Mutating an antibody Fv against a Clostridium perfringens protein

The target was a prepilin-type cleavage/methylation domain-containing protein from Clostridium perfringens.

Target sequence: YVTLDKTSNQIDFQREAKAIMNYFTESSMEASKISSIKIDNSKDSIDLTRNSTTVGLGKGDNISITFDNDELDNNIKTTFRLENEVLYYKKDNKEEFQIGQFVKDIEFNALPSGKNFNTANSIEVKIEFDTKNATPYEVSNILTFRNKK

Starting Fv, numbered sequentially along each chain: VH: QVQLQESGPGLVKPSETLSLTCTVSGGSISSSDYFWGWIRQPPGKGLEWIGSILQNILIKYNPSLKSRVTISVDTSKNQFSLKMNSMTAADTAVYYCARDLQKLEGGMRQTGYPSPLYWGQGTLVTVSS VL: QSALTQPPSVSGAPGQRVAISCTGSSANIDRRSYVHWYQQLPRTAPKLLIYGNNQRPSGVPDRFSGSQSGTSASLVITGLQPEDEADYFCQSGKVLSPNRVFGTGTKVTVL

The predicted pose of the binder on its target:
Amino acid sequence: YVTLDKTSNQIDFQREAKAIMNYFTESSMEASKISSIKIDNSKDSIDLTRNSTTVGLGKGDNISITFDNDELDNNIKTTFRLENEVLYYKKDNKEEFQIGQFVKDIEFNALPSGKNFNTANSIEVKIEFDTKNATPYEVSNILTFRNKK
Amino acid sequence: QVQLQESGPGLVKPSETLSLTCTVSGGSISSSDYFWGWIRQPPGKGLEWIGSILQNILIKYNPSLKSRVTISVDTSKNQFSLKMNSMTAADTAVYYCARDLQKLEGGMRQTGYPSPLYWGQGTLVTVSS
Amino acid sequence: QSALTQPPSVSGAPGQRVAISCTGSSANIDRRSYVHWYQQLPRTAPKLLIYGNNQRPSGVPDRFSGSQSGTSASLVITGLQPEDEADYFCQSGKVLSPNRVFGTGTKVTVL
Repeated sequence: YVTLDKTSNQIDFQREAKAIMNYFTESSMEASKISSIKIDNSKDSIDLTRNSTTVGLGKGDNISITFDNDELDNNIKTTFRLENEVLYYKKDNKEEFQIGQFVKDIEFNALPSGKNFNTANSIEVKIEFDTKNATPYEVSNILTFRNKK
Repeated sequence: QVQLQESGPGLVKPSETLSLTCTVSGGSISSSDYFWGWIRQPPGKGLEWIGSILQNILIKYNPSLKSRVTISVDTSKNQFSLKMNSMTAADTAVYYCARDLQKLEGGMRQTGYPSPLYWGQGTLVTVSS
Repeated sequence: QSALTQPPSVSGAPGQRVAISCTGSSANIDRRSYVHWYQQLPRTAPKLLIYGNNQRPSGVPDRFSGSQSGTSASLVITGLQPEDEADYFCQSGKVLSPNRVFGTGTKVTVL
């Protein structure tokens, strides 16, 4: 794995962002819902039925979000976790591995506007990179849960 | 070439609800590239952003107006609308609809220069008894 | 959310230089923001004058220029002409956000 130079030009961050967004896109297409958001090293998910409409993986220590499709006989779970600007990915029972770096935050917003994560049928994903003193670089997309009724 | 045309009543009574519609021609309201927004200007004063909507699902409002504003889309008519409750004399203004380019490219929107707004022609709304 | 602060008015004789400041909080103008400038003649919609801090659209004379530094932006008109008498306002926006913040407006008077 080649380390991305934080002082690299916009093309290097664009490539990193696209690779990360492809993981989110695939996870959303396979999922029916967000099943878990764990904050501050908690073992338990926050209550997704409350007024949880936004979460940022960089807003605390060891925050993770899990995409799930439990409407099929085979559960498919993918979990994303940000630690020390490194983005980790885990699919099902496989080993967690790094999929990105220099990630300052990833913000998820439940959609349509007014929904919480329990009722959402789409999410807005915004990725902010730590470009230090370089021009800020951010990307976003709206991803729809393909398997939500 | 895209065109934006505001329509609605020019006169609204105090405490009633304003309802304005913007008809889009020469482009699609459903495009993932554009927020569609409302902006107003009281006579002789500055401009104020009211709110914007993307693809009928992502809506942002000016926090100072959020409690009484609703923006919606009718894709079958290629229109988007503004409703503002509890109108007062202070709400007398020219109301503009606007298009805001935030292009989706390669599966994502990226940082870059925000495009300037593309403005409609504006419609005066007077709040009076 | 507060508006961007501009002087209410500035004036100059034909041929002179005038500058209009546009100041915001770090929440409204920072290195993630871009500032646009509009010229507005009476009873007309705003017309784009400067975009992306310092870019001129086609048809705008090169005597108009813009800049941004820190939480402030500036529009400069050199070689002031009688037709430049109008209202001018700045607008900032956040990257990847539809939120737009406008300046309070500046009336330019040509003496």

All structures and binding outcomes here were predicted by computer, not measured.

1. We began with heavy K60Y and light G93R, at positions with no steady target contact. As a result of these mutations, predicted affinity was gained, and the variant became the parent. Heavy Tyr60 hydrogen-bonded to the target's Asn109 and Glu124, while light Arg93 formed a salt bridge with its Glu138. Either could have helped. (Residues I mention without a chain are the target's.)

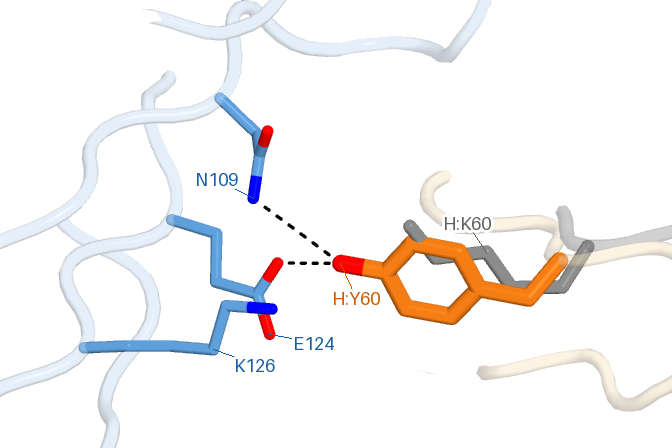
Heavy K60Y near Asn109, Glu124 and Lys126, with the old side chain gray, the new one orange and target residues blue. Dashes in these pictures mark polar contacts in a single prediction; the discussion ignores those that don't recur across predictions.

2. Next came heavy I57T, T111G and P114E with light N54D. Heavy Ile57 had packed against Pro112 and hydrogen-bonded to Ser113, heavy Thr111 had gripped Glu138, and the other two had no steady contacts. This variant was the stronger predicted binder and became the parent. Heavy Thr57 and Gly111 kept the backbone bonds but shed side-chain contacts, heavy Glu114 sat near the like-charged Glu138, and light Asp54 stayed unengaged. These contacts did not explain the gain.

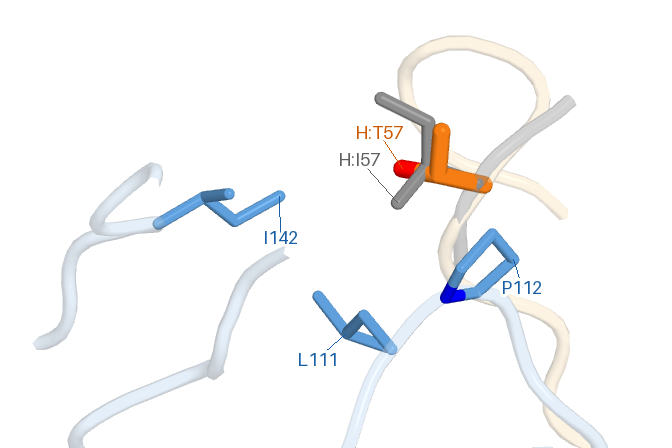
Heavy I57T beside Leu111, Pro112 and Ile142.

3. Heavy T57I was paired with heavy Q110L. The threonine had hydrogen-bonded to Ser113, and the glutamine had only grazed Tyr137 and Glu138. The prediction was that the pair weakened binding. Heavy Ile57 packed against Leu111 and heavy Leu110 against Lys18 and Val139, but heavy Met108 lost Ala17 and Lys18. The leucine may have displaced a useful neighbor.

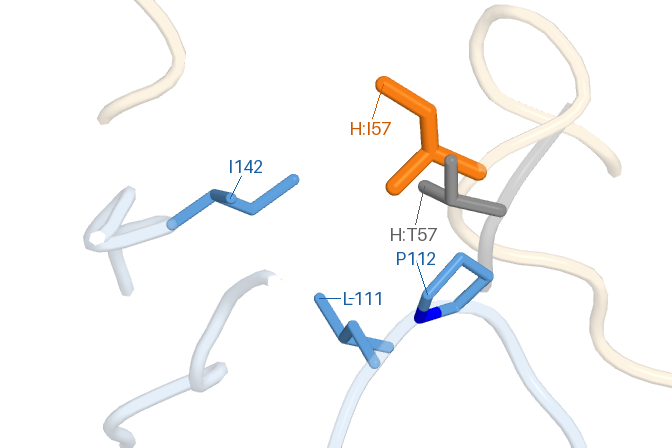
Heavy T57I with Leu111, Pro112 and Ile142.

4. Light R31S and R93Y replaced two arginines, the first brushing Lys132, Asn133 and Pro136, the second paired with Glu138. Predicted affinity fell sharply, and no reliable pose emerged. Tyrosine cannot form that salt bridge, which seemed the likelier cause.

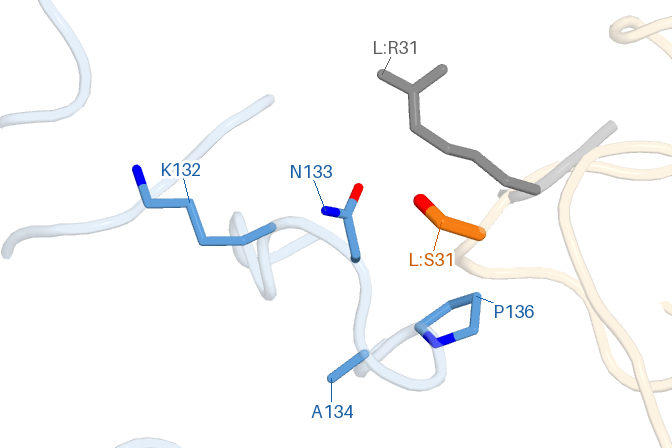
Light R31S on the parent's pose, near Lys132, Asn133, Ala134 and Pro136.

5. Heavy T57N and R109K changed residues whose backbones bonded to Ser113 and Ser140, respectively. The variant was a far weaker predicted binder than the parent and could not be placed with confidence. Both new residues could in principle make those bonds, so the cause was unclear.

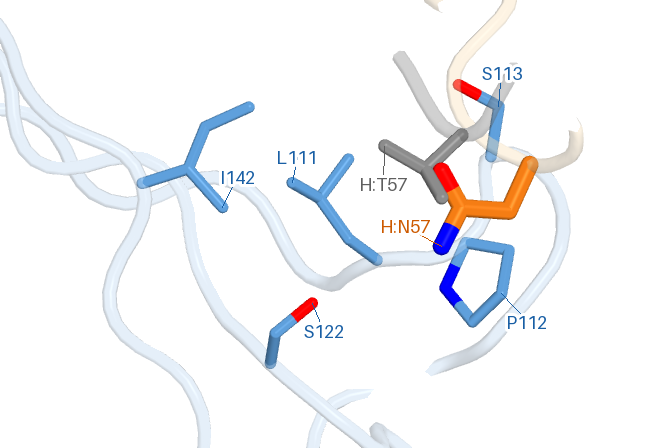
Heavy T57N on the parent's pose, among Leu111, Pro112, Ser113, Ser122 and Ile142.

6. Heavy Y60K, alone, restored the original lysine where tyrosine had hydrogen-bonded to Glu124. It was predicted to strengthen binding, and the variant became the parent. The lysine now formed a salt bridge with Glu124, apparently worth more than the neutral bond despite nearby Lys126. In hindsight, light G93R probably drove the first gain.

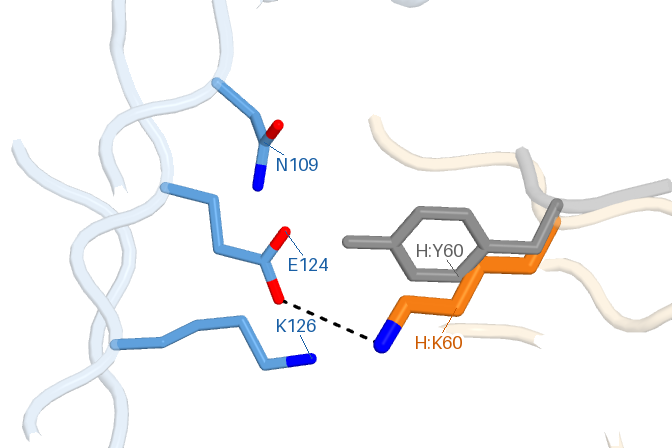
Heavy Y60K near Asn109, Glu124 and Lys126.

7. Light S33R enlarged a residue that had just reached Pro136. With this mutation, predicted affinity was lost. The arginine only skimmed Thr135 and Pro136, while light Arg32 lost its salt bridge to Glu128 and light Tyr34 its hydrogen bond to the Pro136 backbone. A third consecutive arginine probably disturbed the loop without finding a partner.

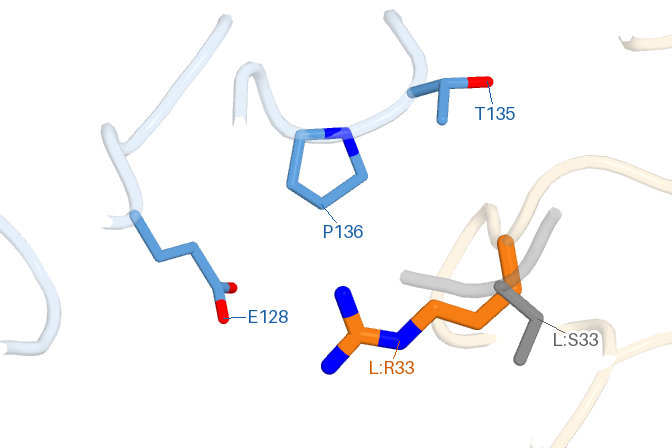
Light S33R near Glu128, Thr135 and Pro136.

8. Heavy G106S and G107S were combined with light S33F and Y34S. Heavy Gly106 had hydrogen-bonded to Lys18, and light Tyr34 had packed on Pro136 and Glu138 and bonded to their backbones; the other two were marginal contacts. The variant was much the weaker predicted binder, with no trustworthy pose. Losing the aromatic ring or the glycines' flexibility could each have been responsible.

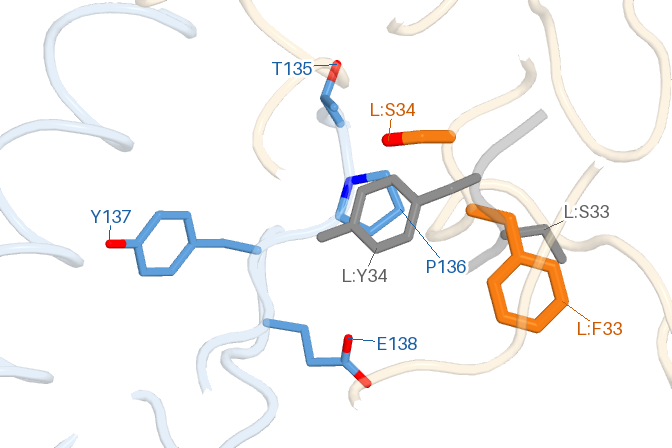
Light Y34S and S33F on the parent's pose, along Thr135, Pro136, Tyr137 and Glu138.

9. Heavy N56G, T57W, L58A and I59V rewrote a stretch of CDR-H2. The asparagine had been unengaged, the threonine and isoleucine had bonded to Ser113, and the leucine had packed against Leu111, Glu124 and Ile142. Together they were predicted to weaken binding greatly. Heavy Trp57 lay against Leu111 and Pro112, but heavy Gly56 and Ala58 scarcely reached the target, and heavy Val59 lost contact. One large ring apparently could not replace the packing removed beside it.

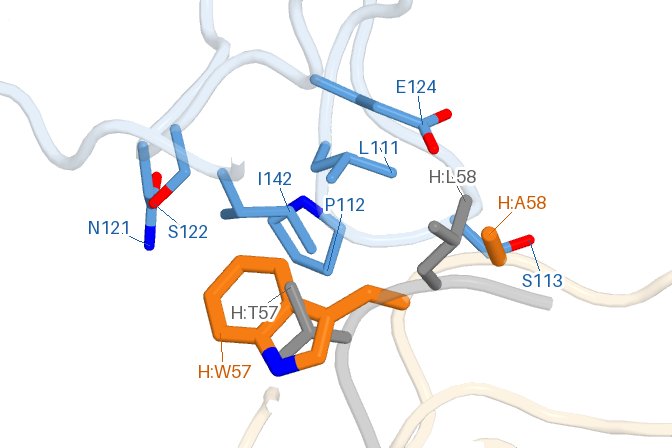
Heavy T57W and L58A among Leu111, Pro112, Ser113, Asn121, Ser122, Glu124 and Ile142.

10. Heavy G106S returned, with light L96E. The glycine had bonded to Lys18; the leucine had packed on Asp105, Lys126 and Glu128, with backbone bonds to Lys126 and Glu138. Predicted affinity dropped steeply. The Fv adopted a different pose, in which neither new residue held a contact. Glutamate was plausibly repelled by the acidic residues around its original site, though the serine may have contributed.

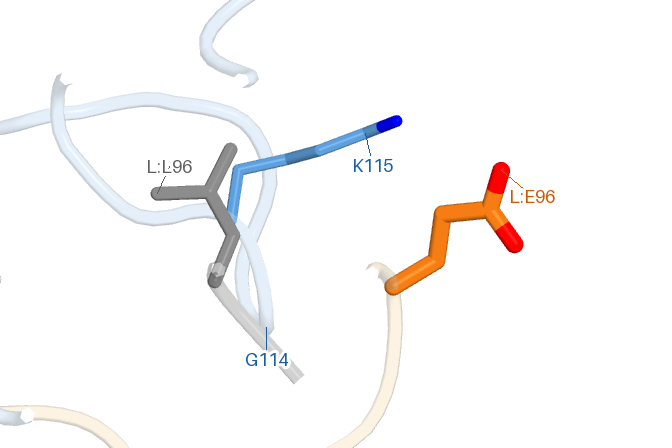
Light L96E with Gly114 and Lys115, the parent laid onto the variant's pose.

11. Heavy L54Q, K60E and G111S came with light V95T. In order, the old residues had grazed Ile142, paired with Glu124, bonded to the Glu138 backbone, and packed on Glu128, Pro136 and Glu138. This was a far weaker predicted binder than the parent. Heavy Gln54 changed little and heavy Ser111 added contact with Glu138, but heavy Glu60 disengaged and light Thr95 kept only Glu138. I suspected the charge reversal and thinner packing, although heavy Arg109 took over the bridge to Glu124.

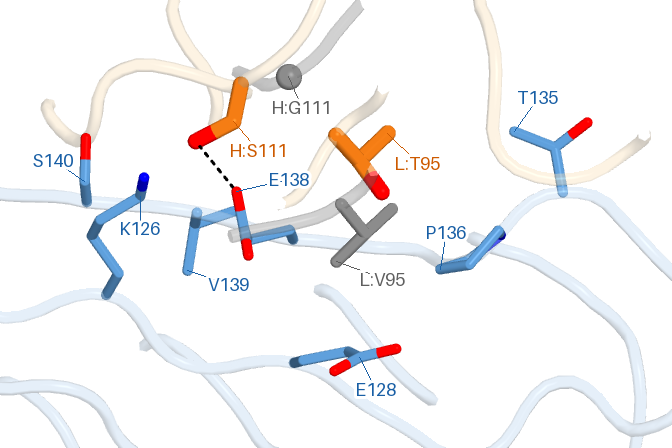
Light V95T and heavy G111S near Lys126, Glu128, Thr135, Pro136, Glu138, Val139 and Ser140.

12. Light R31I replaced an arginine in faint contact with Asn133 and Pro136. Binding was predicted to stay about the same, and the parent was kept. The isoleucine packed against Asn133. This position seemed not to need its charge, which pointed further toward light R93Y in variant 4.

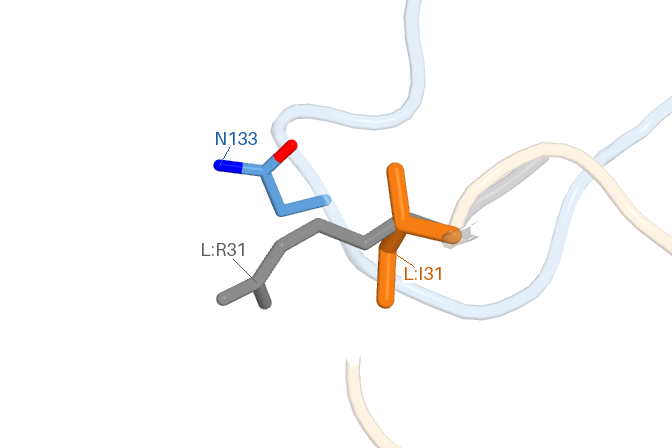
Light R31I beside Asn133.

13. Heavy T57I and Q110L reappeared with heavy E105G and M108I. The threonine had contacted Leu111 and Ser113, the glutamine very little, the glutamate Gln14, and the methionine Ala17, Lys18, Met21 and Val139. As a result of these mutations, predicted affinity was lost. Heavy Ile57 and Leu110 found packing partners, but heavy Gly105 let go of Gln14 and heavy Ile108 missed Ala17. A looser hold on the target's helix may have mattered, though the first pair had already fared poorly.

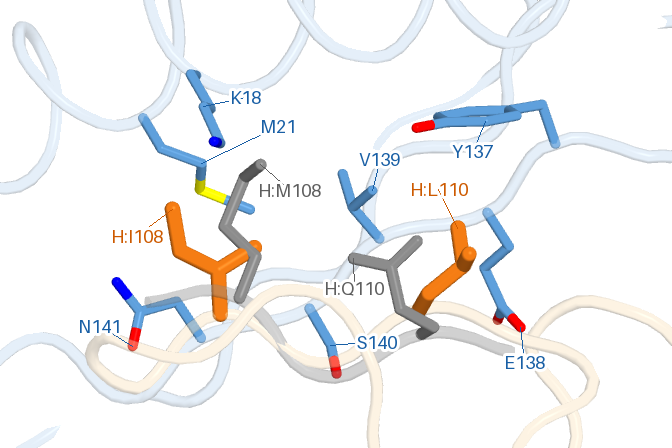
Heavy M108I and Q110L near Lys18, Met21 and the stretch from Tyr137 to Asn141.

14. Heavy L58R and M108F were combined with light V95I and L96A. All four had been packing residues, centered respectively on Leu111, the helix, Pro136 and Lys126. The variant was a much weaker predicted binder. Heavy Arg58 bridged to Glu124 but left Ile142, and heavy Phe108 lost Ala17 and Val139. Light Ile95 kept its partners, while light Ala96 retained only a backbone bond to Glu138. The new salt bridge apparently could not offset the lost packing.

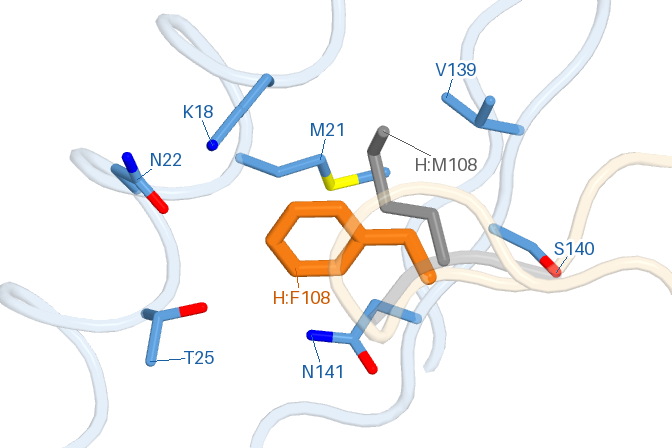
Heavy M108F among Lys18, Met21, Asn22, Thr25, Val139, Ser140 and Asn141.

15. Light L96I changed only the branching of the leucine that lay against Asp105, Lys126 and Glu128. The prediction was that it weakened binding. Isoleucine packed on Glu128 alone and lost the backbone bonds to Lys126 and Glu138. Branching next to the backbone probably fitted poorly, so shape seemed to matter as well as hydrophobicity.

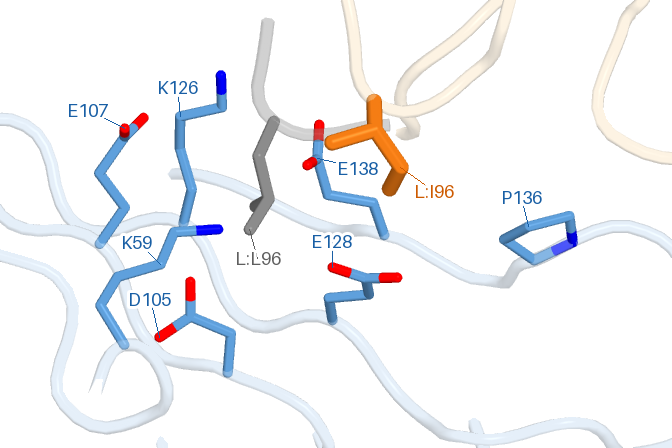
Light L96I near Lys59, Asp105, Glu107, Lys126, Glu128, Pro136 and Glu138.

16. Heavy K60R, E105N and G107V came with light R93S. The old residues had, in order, paired with Glu124, bonded to Gln14, brushed Asn141 and paired with Glu138. Predicted affinity fell heavily, and no dependable pose was found. Removing light Arg93 again accompanied a collapse, although the other mutations prevented a firm attribution.

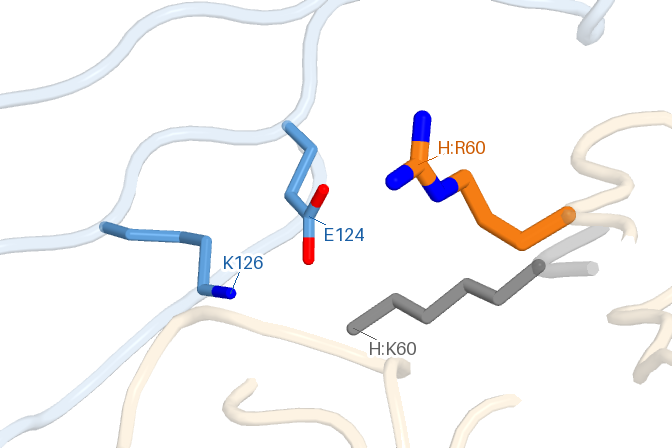
Heavy K60R on the parent's pose, near Glu124 and Lys126.

The best design was variant 6, which carried heavy I57T, T111G and P114E and light N54D and G93R. It had a confidently modelled interface and was predicted to bind far better than the start.

Its sequence: VH: QVQLQESGPGLVKPSETLSLTCTVSGGSISSSDYFWGWIRQPPGKGLEWIGSILQNTLIKYNPSLKSRVTISVDTSKNQFSLKMNSMTAADTAVYYCARDLQKLEGGMRQGGYESPLYWGQGTLVTVSS VL: QSALTQPPSVSGAPGQRVAISCTGSSANIDRRSYVHWYQQLPRTAPKLLIYGNDQRPSGVPDRFSGSQSGTSASLVITGLQPEDEADYFCQSRKVLSPNRVFGTGTKVTVL

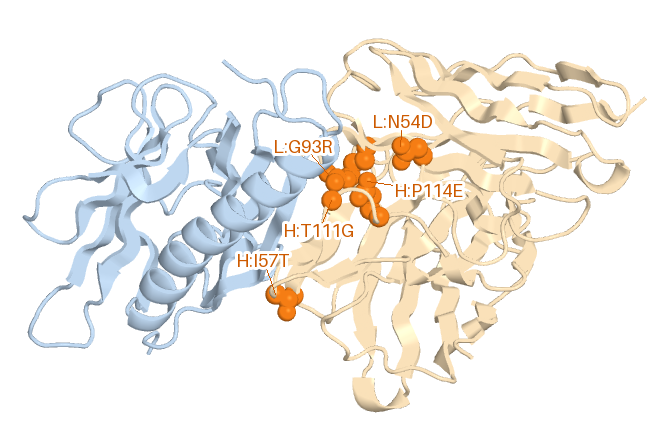
The final complex, with the target pale blue, the binder pale orange and side chains that differ from the start as orange spheres.

So what did this target want? The predictions favored positive side chains facing its acidic strand residues: heavy Lys60 at Glu124, light Arg32 at Glu128 and light Arg93 at Glu138. They favored well-fitted packing from heavy Leu58 on Leu111 and Ile142, flexible heavy Met108 between the helix and Val139, and light Tyr34, Val95 and Leu96 around Lys126, Glu128, Pro136 and Glu138. Backbone hydrogen bonds from heavy Thr57, Ile59, Gly106, Arg109 and Gly111 completed the hold, with heavy Glu105 reaching Gln14.

Single mutations supported lysine over tyrosine at heavy 60 and leucine over isoleucine at light 96, argued against arginine at light 33, and showed some tolerance at light 31. Less certainly, because the mutations came in groups, the predictions disfavored removing light Arg93, putting glutamate at heavy 60 or light 96, shrinking the packing residues, and replacing the CDR-H3 glycines.